# Nanobody substitutions at the surface of an FeS cluster biogenesis domain

The target is an FeS cluster biogenesis domain-containing protein from Bacilli. Its site spans helices, loops and strands, and mixes aspartates with aliphatic and aromatic side chains.

Target sequence: MVLKITAAAQEKIQKQMTTDQALLLDLNDGVGPFSKVGFCSLDTDFRLLIVPNDADLKSYTETFDSEMGPIHYKAYTADYFDGHEVLDLDEKRQVLTLVNNSGVVDNRVPIIVFDHEKITE

Starting nanobody (VHH): QVQLVESGGGLVQPGGSLRLSCAASGFTSSTFRKLKMGWFRQAPGQGLEAVAAIIGIAGPAYYADSVKGRFTISRDNSKNTLYLQMNSLRAEDTAVYYCAARPFPGGGSFGNAYYWGQGTLVTVSS

Modelled complex:
Amino acid sequence: MVLKITAAAQEKIQKQMTTDQALLLDLNDGVGPFSKVGFCSLDTDFRLLIVPNDADLKSYTETFDSEMGPIHYKAYTADYFDGHEVLDLDEKRQVLTLVNNSGVVDNRVPIIVFDHEKITE
Amino acid sequence: QVQLVESGGGLVQPGGSLRLSCAASGFTSSTFRKLKMGWFRQAPGQGLEAVAAIIGIAGPAYYADSVKGRFTISRDNSKNTLYLQMNSLRAEDTAVYYCAARPFPGGGSFGNAYYWGQGTLVTVSS
């Protein structure tokens, strides 16, 4: 499955990366080692995660092909996708958006950076 | 067009059990299974408290600390119905219980607005 990442979005993401990192498109639902936002309300969104390349990606078994290499995701979250996903930058708000042929999948996709000290097993 | 209808409230003694149901209409079955759904409650004179939630298709259930181990949230996608099993009920569980749903952002014609039921009263008293 392909995820198109626009040039503006690539630039935004790259500014937060160092060498030897992996990218995840994460639904912040509490499943997996990086999804640890607790119960608060019904307000959960997709996030773009930047994680160490050697991190255990347990629940993130699937990948998109993209301009920035593989983007890992949790298999069951593909139900939100139609195979024509585009990760774009909202220039006015300076946040990523996720869209496809059906419309807006998520209008606010924050970039979150993890290091080895922040990862919960 | 969208409607959430709670049922199953009533009067019960401390230590008793009740099962609440929330029937959803106006959603297709494919949309229903993707909803973020939960139960909220409001005791007289108090603010609204989140009780339990199911977020997305396969996400875990979440519970307020005050109900963990006593309440169980579940969902039957074939019936478009959300449940709350309430065991070991206490007087402080007395409240109006509301079912709520939020379609995922970009969820087509439903958007990201909250939908609420009318509420069902649970009274725990001897």

All structures here are computed, and every binding outcome is inferred from them rather than measured. Numbering is sequential along each chain, and residues belong to the binder unless marked as the target's.

In the starting design, CDR1 meets target Asp79 and Tyr80 through Arg33 and Lys34, while Lys36 hydrogen-bonds to the backbone of target Leu42 and Thr44. CDR2 covers target Asp29, Gly30, Phe39 and Tyr76, and CDR3 reaches target Leu27, Leu42, Asp43 and Tyr80. The framework also touches target Phe39 and Leu42.

## CDR2 and CDR3 near target Asp29 and Tyr80

In step 1, threonine in place of Ile55, serine in place of Ala58 and histidine in place of Arg102 are predicted to impair binding. Ile55 and Ala58 offer nonpolar surface to target Asp29 and Tyr76, which hydroxyl groups may replace poorly. The variant cannot be placed reliably, however, so the cause stays open, and the starting design is kept.

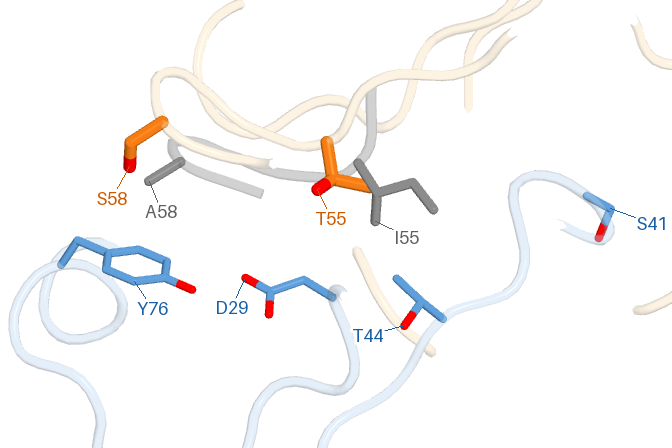
Threonine in place of Ile55 and serine in place of Ala58, laid onto the earlier pose near target Asp29 and Tyr76, with old side chains gray, new ones orange and target residues blue. In every panel, a dashed line is a polar contact in that particular model; the description keeps to bonds found in a majority of the models.

Carrying threonine in place of Pro60, isoleucine in place of Phe104 and serine in place of Gly108, the binder of step 2 is predicted to bind better than the starting design. Thr60 hydrogen-bonds to the backbone of target Asp29, where proline has no donor to offer. That may outweigh the loss of a bond from Tyr62 to target Gly30 and the reduced packing at position 104, though no substitution is isolated. Ser108 makes no lasting contact. All three are carried forward.

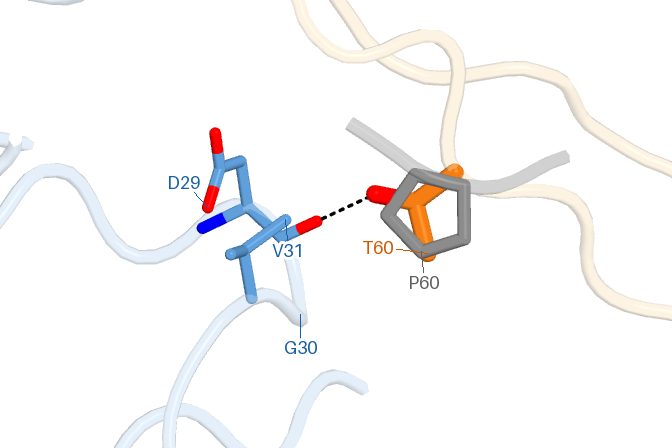
Threonine in place of Pro60, beside target Asp29, Gly30 and Val31.

## The target segment from Val37 to Asp45

Should arginine in place of Lys36 and proline in place of Ser109 be adopted in step 3, the target is expected to be held far more weakly. Lys36 bonds to the backbone of target Leu42, whereas Ser109 has no regular partner. Without a dependable model of the new complex, contacts cannot apportion the loss. Neither substitution is kept.

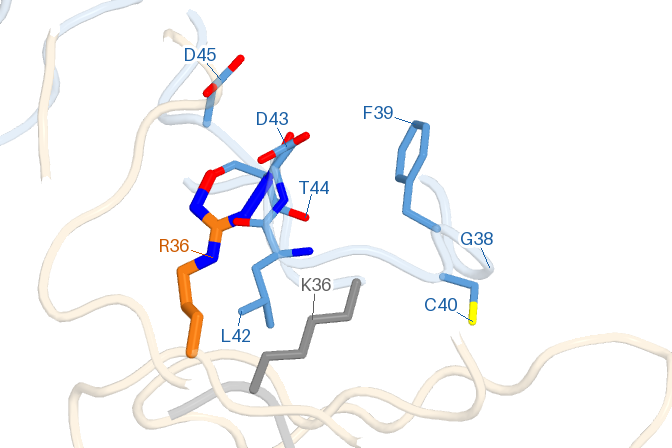
Arginine in place of Lys36, with the target stretch from Gly38 to Asp45.

In step 4, arginine in place of Lys36 and valine in place of Thr60 probably impair binding, according to the prediction. Arg36 retains the backbone bond to target Leu42 and adds packing, but Val60 lacks a hydroxyl and loses the bond to target Asp29. Either substitution could be responsible, and both are dropped.

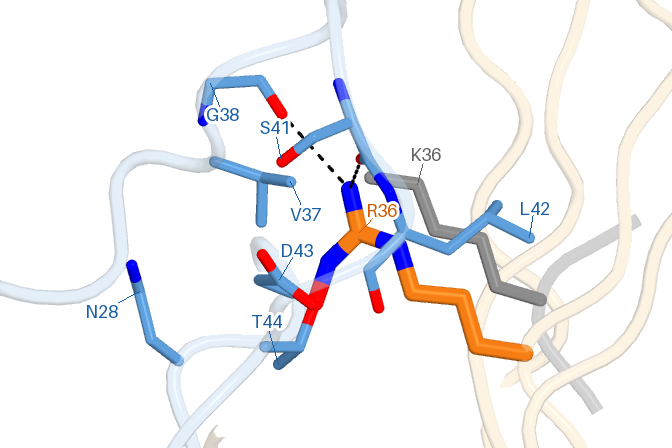
Arginine in place of Lys36, near target Ser41, Leu42 and Thr44.

With lysine in place of Arg102, the binder of step 5 is modelled to bind much like the best design so far. Arg102 only grazes target Asp43 in this design, and lysine finds no consistent partner, so the exchange of one positive charge for another seems to alter little. Arginine stays.

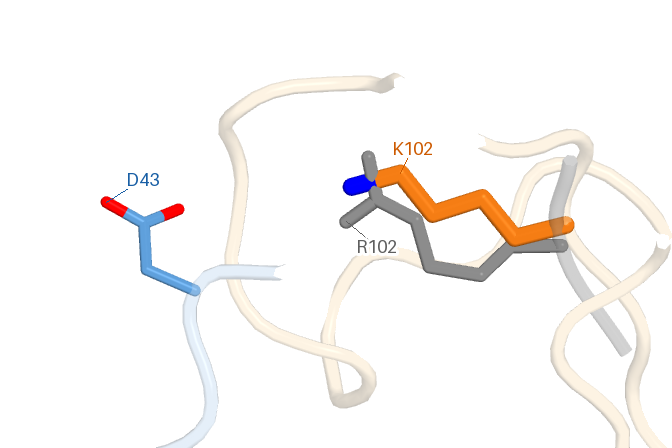
Lysine in place of Arg102, near target Asp43.

Should step 6 be adopted, with glutamine in place of Tyr62 and leucine in place of both Arg102 and Pro105, the predicted hold on the target weakens. Tyr62 rests against target Val37 and Phe39, and Pro105 against target Asp45, Phe46, Val105 and Asp106. All three new side chains merely skim the surface. Lost packing at those two patches is a plausible cause, and the variant is set aside.

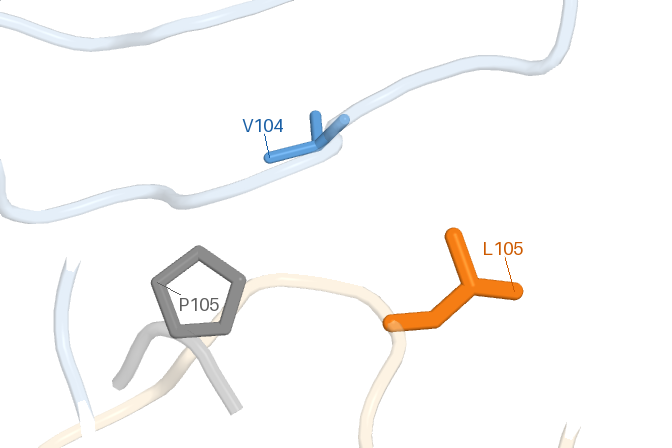
Leucine in place of Pro105 near target Val104, with the old binder laid onto the new pose.

In step 7, arginine in place of Lys36, now alone, is predicted to impair binding. Hydrogen bonding moves from the backbone of target Leu42 to that of target Asp43 and Thr44. Since the charge is unchanged, the broad guanidinium group may suit this stretch less well than the compact amine of lysine. Arginine could thus account for some of the losses in steps 3 and 4, and Lys36 remains.

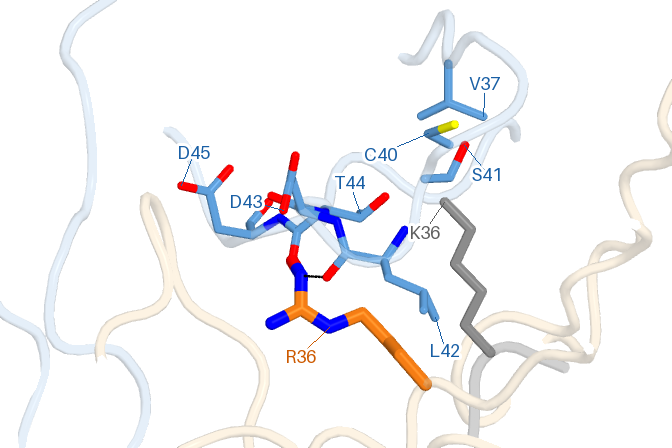
Arginine in place of Lys36, beside target Leu42, Asp43, Thr44 and Asp45.

Carrying serine in place of Arg33, valine in place of Tyr62 and lysine in place of Arg102, the binder of step 8 is expected to bind about as well as the best design so far. The salt bridge from Arg33 to target Asp79 disappears, as does the bond from Lys36 to target Leu42, but Lys102 pairs with target Asp43. Val62 preserves nonpolar contact with target Val37 and Phe39. Gains and losses may cancel, and nothing is carried forward.

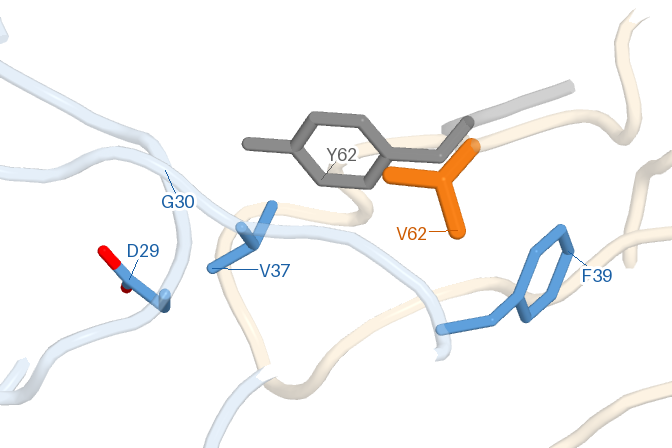
Valine in place of Tyr62, with target Asp29, Gly30, Val37 and Phe39.

## Around target Tyr80 and Asn107

Should asparagine in place of Lys34 and leucine in place of Gly107 be adopted in step 9, the target is predicted to be held far more weakly. Lys34 lies along target Asp79 and Tyr80, and the Gly107 backbone bonds to target Asn107. Asparagine may be too short, or leucine may strain the loop, but the variant yields no trustworthy arrangement to settle this. Both are discarded.

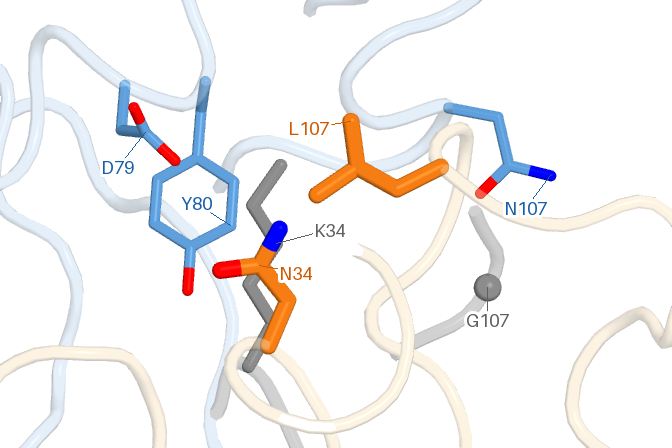
Asparagine in place of Lys34 and leucine in place of Gly107, with target Asp79, Tyr80 and Asn107.

In step 10, phenylalanine in place of Ile57 is computed to impair binding. Isoleucine fits against target Tyr76, Asp79 and Tyr80, whereas phenylalanine keeps only the first of these. A flat, rigid ring apparently follows this helical surface less well than a branched chain. Ile57 is retained.

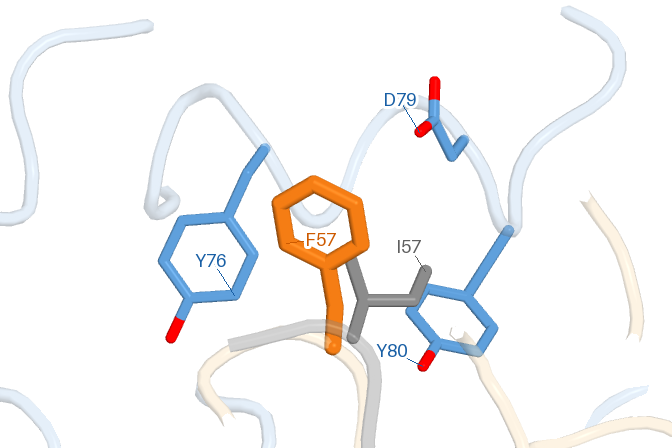
Phenylalanine in place of Ile57, beside target Tyr76, Asp79 and Tyr80.

Carrying glycine in place of Pro105, the binder of step 11 is predicted to bind better than the best design so far. Packing by the proline ring gives way to hydrogen bonds from the Gly105 backbone to target Asp45 and Asn107, and Ile104 gains contact with target Phe46. Glycine frees a backbone NH and permits more conformations, which probably lets CDR3 settle against the target. It is carried forward.

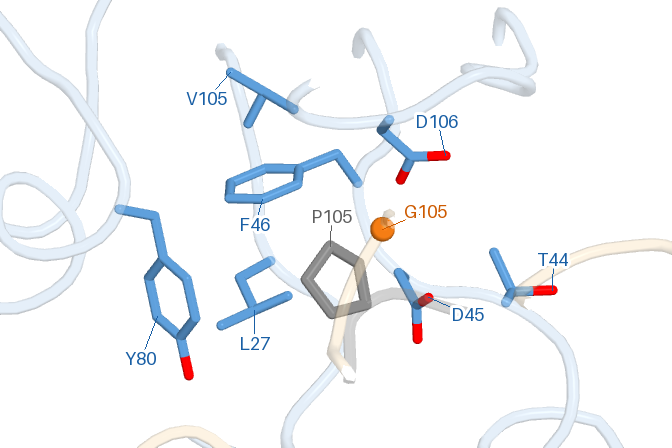
Glycine in place of Pro105, among target Asp45, Phe46, Val105 and Asp106.

## Target Asp29, Asp45 and their nonpolar neighbors

Should step 12 be adopted, with glycine in place of Lys36, asparagine in place of Gly56 and threonine in place of Arg102, a far weaker hold is expected. In the best design so far, Lys36 and Arg102 now both form salt bridges with target Asp45 and bond to the backbone of target Leu42. The variant loses these links, sits differently and gives up the Lys34 contacts with target Asp79. A new bond from Asn56 to target Asp29 seems too little compensation, and none of the three is kept.

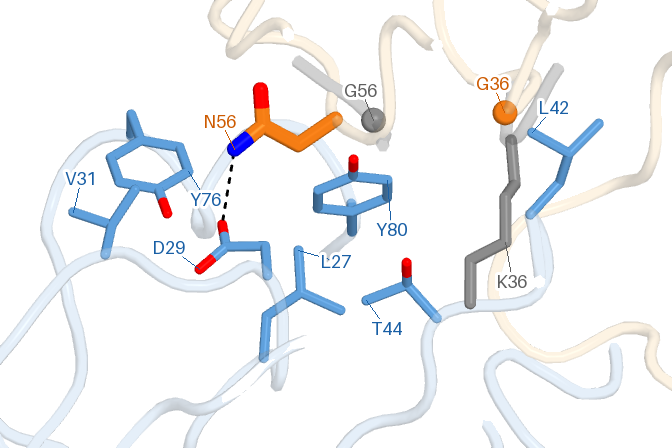
Glycine in place of Lys36 and asparagine in place of Gly56, with target Asp29, Leu42 and Tyr80.

In step 13, leucine in place of Ile55 and proline in place of Ser109 are predicted to improve binding. Leu55 maintains contact with target Asp29 and Val37 and also reaches target Ser41, perhaps because it branches farther from the backbone. Pro109, like serine, only brushes target Asp43, though it may stiffen the loop. Their shares cannot be separated, but proline is evidently tolerated here despite step 3. Both are carried forward.

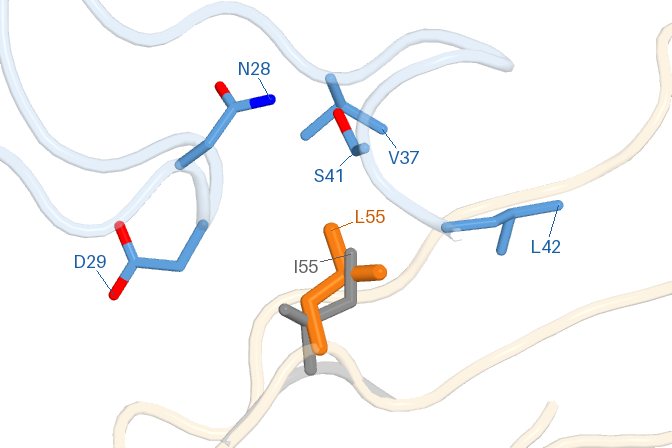
Leucine in place of Ile55, beside target Asp29, Val37 and Ser41.

With glycine in place of Arg102, the binder of step 14 is modelled to bind far worse than the best design so far. Glycine removes the side chain that pairs with target Asp45 and bonds to target Leu42, and no reliable complex emerges. Position 102, peripheral in step 5, appears to have become an anchor as CDR3 has changed around it. Arg102 stays.

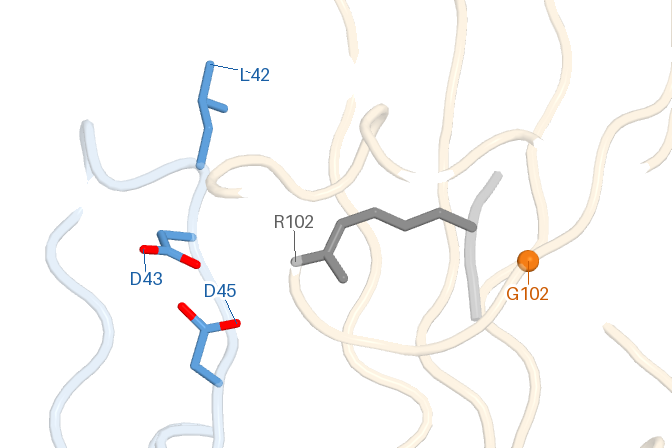
Glycine in place of Arg102, with target Leu42, Asp43 and Asp45.

Should serine in place of Thr60 and leucine in place of Gly105 be adopted in step 15, the target is expected to be held much more weakly. Serine keeps the backbone bond to target Asp29 but, lacking a methyl group, loses the packing there. Leu105 touches target Val105 and retains the bond to target Asn107, while forfeiting the one to target Asp45. Either loss may matter, and the pair is rejected.

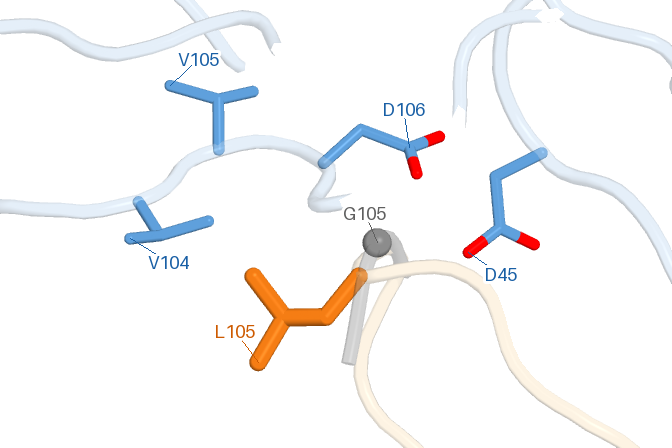
Leucine in place of Gly105, near target Asp45, Val104, Val105 and Asp106.

In step 16, phenylalanine in place of Tyr62 and lysine in place of Ile104 are predicted to impair binding severely. Phe62 covers the same target residues as tyrosine. Ile104, however, nestles among target Leu27, Asp45, Phe46 and Tyr80, and lysine abandons that patch for glancing contacts elsewhere. The cost of burying a charge in largely nonpolar surroundings is the likelier cause, although the lost hydroxyl is not tested alone. Neither is kept.

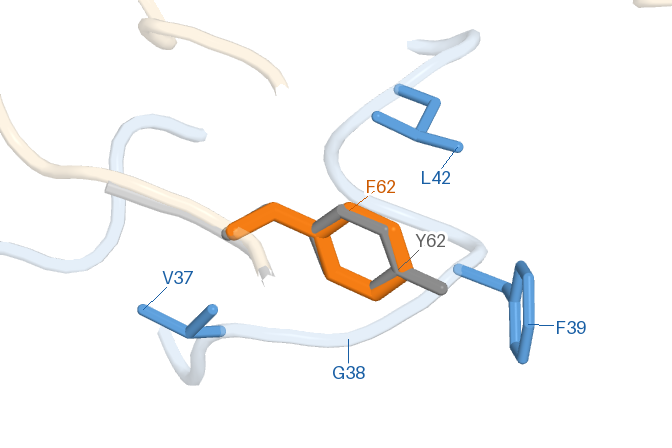
Phenylalanine in place of Tyr62, with target Val37, Gly38, Phe39 and Leu42.

Carrying asparagine in place of Arg102 and lysine in place of Phe110, the binder of step 17 is computed to bind far worse than the best design so far. Asn102 still bonds to target Leu42, and Lys110 takes over the salt bridge with target Asp45. Yet the binder moves, so that Lys36 and Leu55 lose contacts with target Ser41 and Thr60 loses its bond to target Asp29. Supplying the charge from another position seems not to preserve the fit, and the variant is dropped.

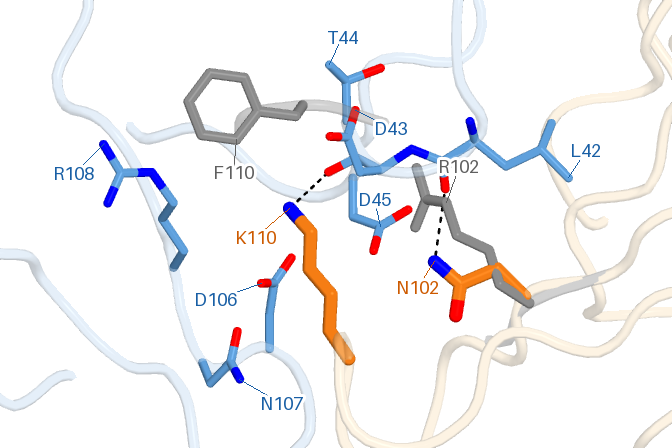
Lysine in place of Phe110 and asparagine in place of Arg102 near target Leu42, Asp43 and Asp45, with the old binder laid onto the new pose.

Should phenylalanine in place of Leu55 be adopted in step 18, the target is predicted to be held more weakly. The ring keeps the partners of leucine and adds target Leu42, but Thr60 no longer rests against target Asp29. Crowding is possible, although the contacts do not clearly explain the result. Leu55 is retained.

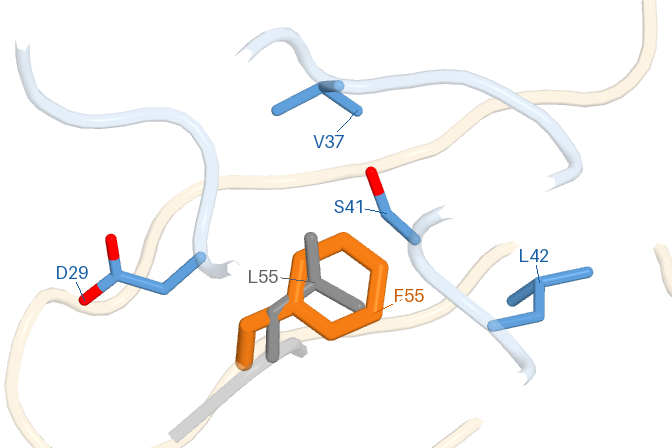
Phenylalanine in place of Leu55, beside target Asp29, Val37, Ser41 and Leu42.

## The interface as a whole

The best design overall comes from step 13 and differs from the start by Leu55, Thr60, Ile104, Gly105, Ser108 and Pro109. It is predicted to bind far better than the starting design, and its interface is modelled with confidence.

Final sequence: QVQLVESGGGLVQPGGSLRLSCAASGFTSSTFRKLKMGWFRQAPGQGLEAVAAILGIAGTAYYADSVKGRFTISRDNSKNTLYLQMNSLRAEDTAVYYCAARPIGGGSPFGNAYYWGQGTLVTVSS

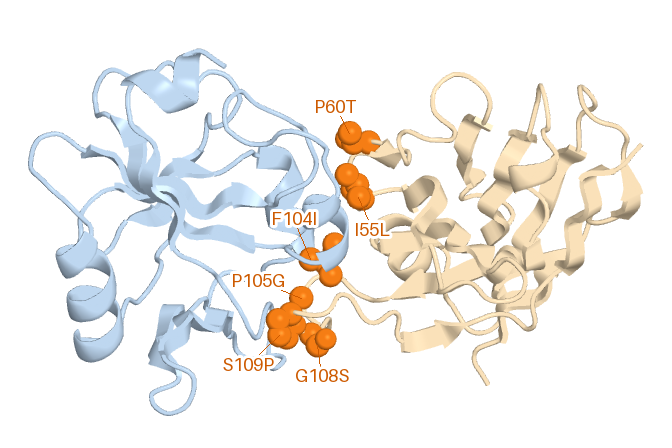
The final complex, with the target pale blue, the binder pale orange and the side chains that differ from the start as orange spheres.

The predictions favor a binder that meets target Asp45 and the nearby backbone with two positive side chains, lysine at 36 and arginine at 102. Around them, they favor medium-sized aliphatic residues: leucine at 55 against target Asp29, Val37 and Ser41, isoleucine at 57 against target Tyr76 and Tyr80, and isoleucine at 104 beside target Leu27 and Phe46. Threonine at 60 offers target Asp29 both a hydrogen bond and packing, while glycine at 105 lets the backbone bond to target Asp45 and Asn107.

Lys34 lines target Asp79 and Tyr80, and position 62 appears to need nonpolar surface for target Val37 and Phe39. Arg33 may be replaceable. Several of these preferences rest on combined substitutions, and the most direct evidence concerns positions 36, 57, 102 and 105, along with the size limit at 55.

The predictions disfavor phenylalanine at 55 or 57, arginine at 36 and removal of the side chain at 102. Less directly, they argue against other uncharged residues at 102, glycine at 36, lysine at 104 and leucine at 105. Added bulk often creates contacts on this target without improving predicted binding.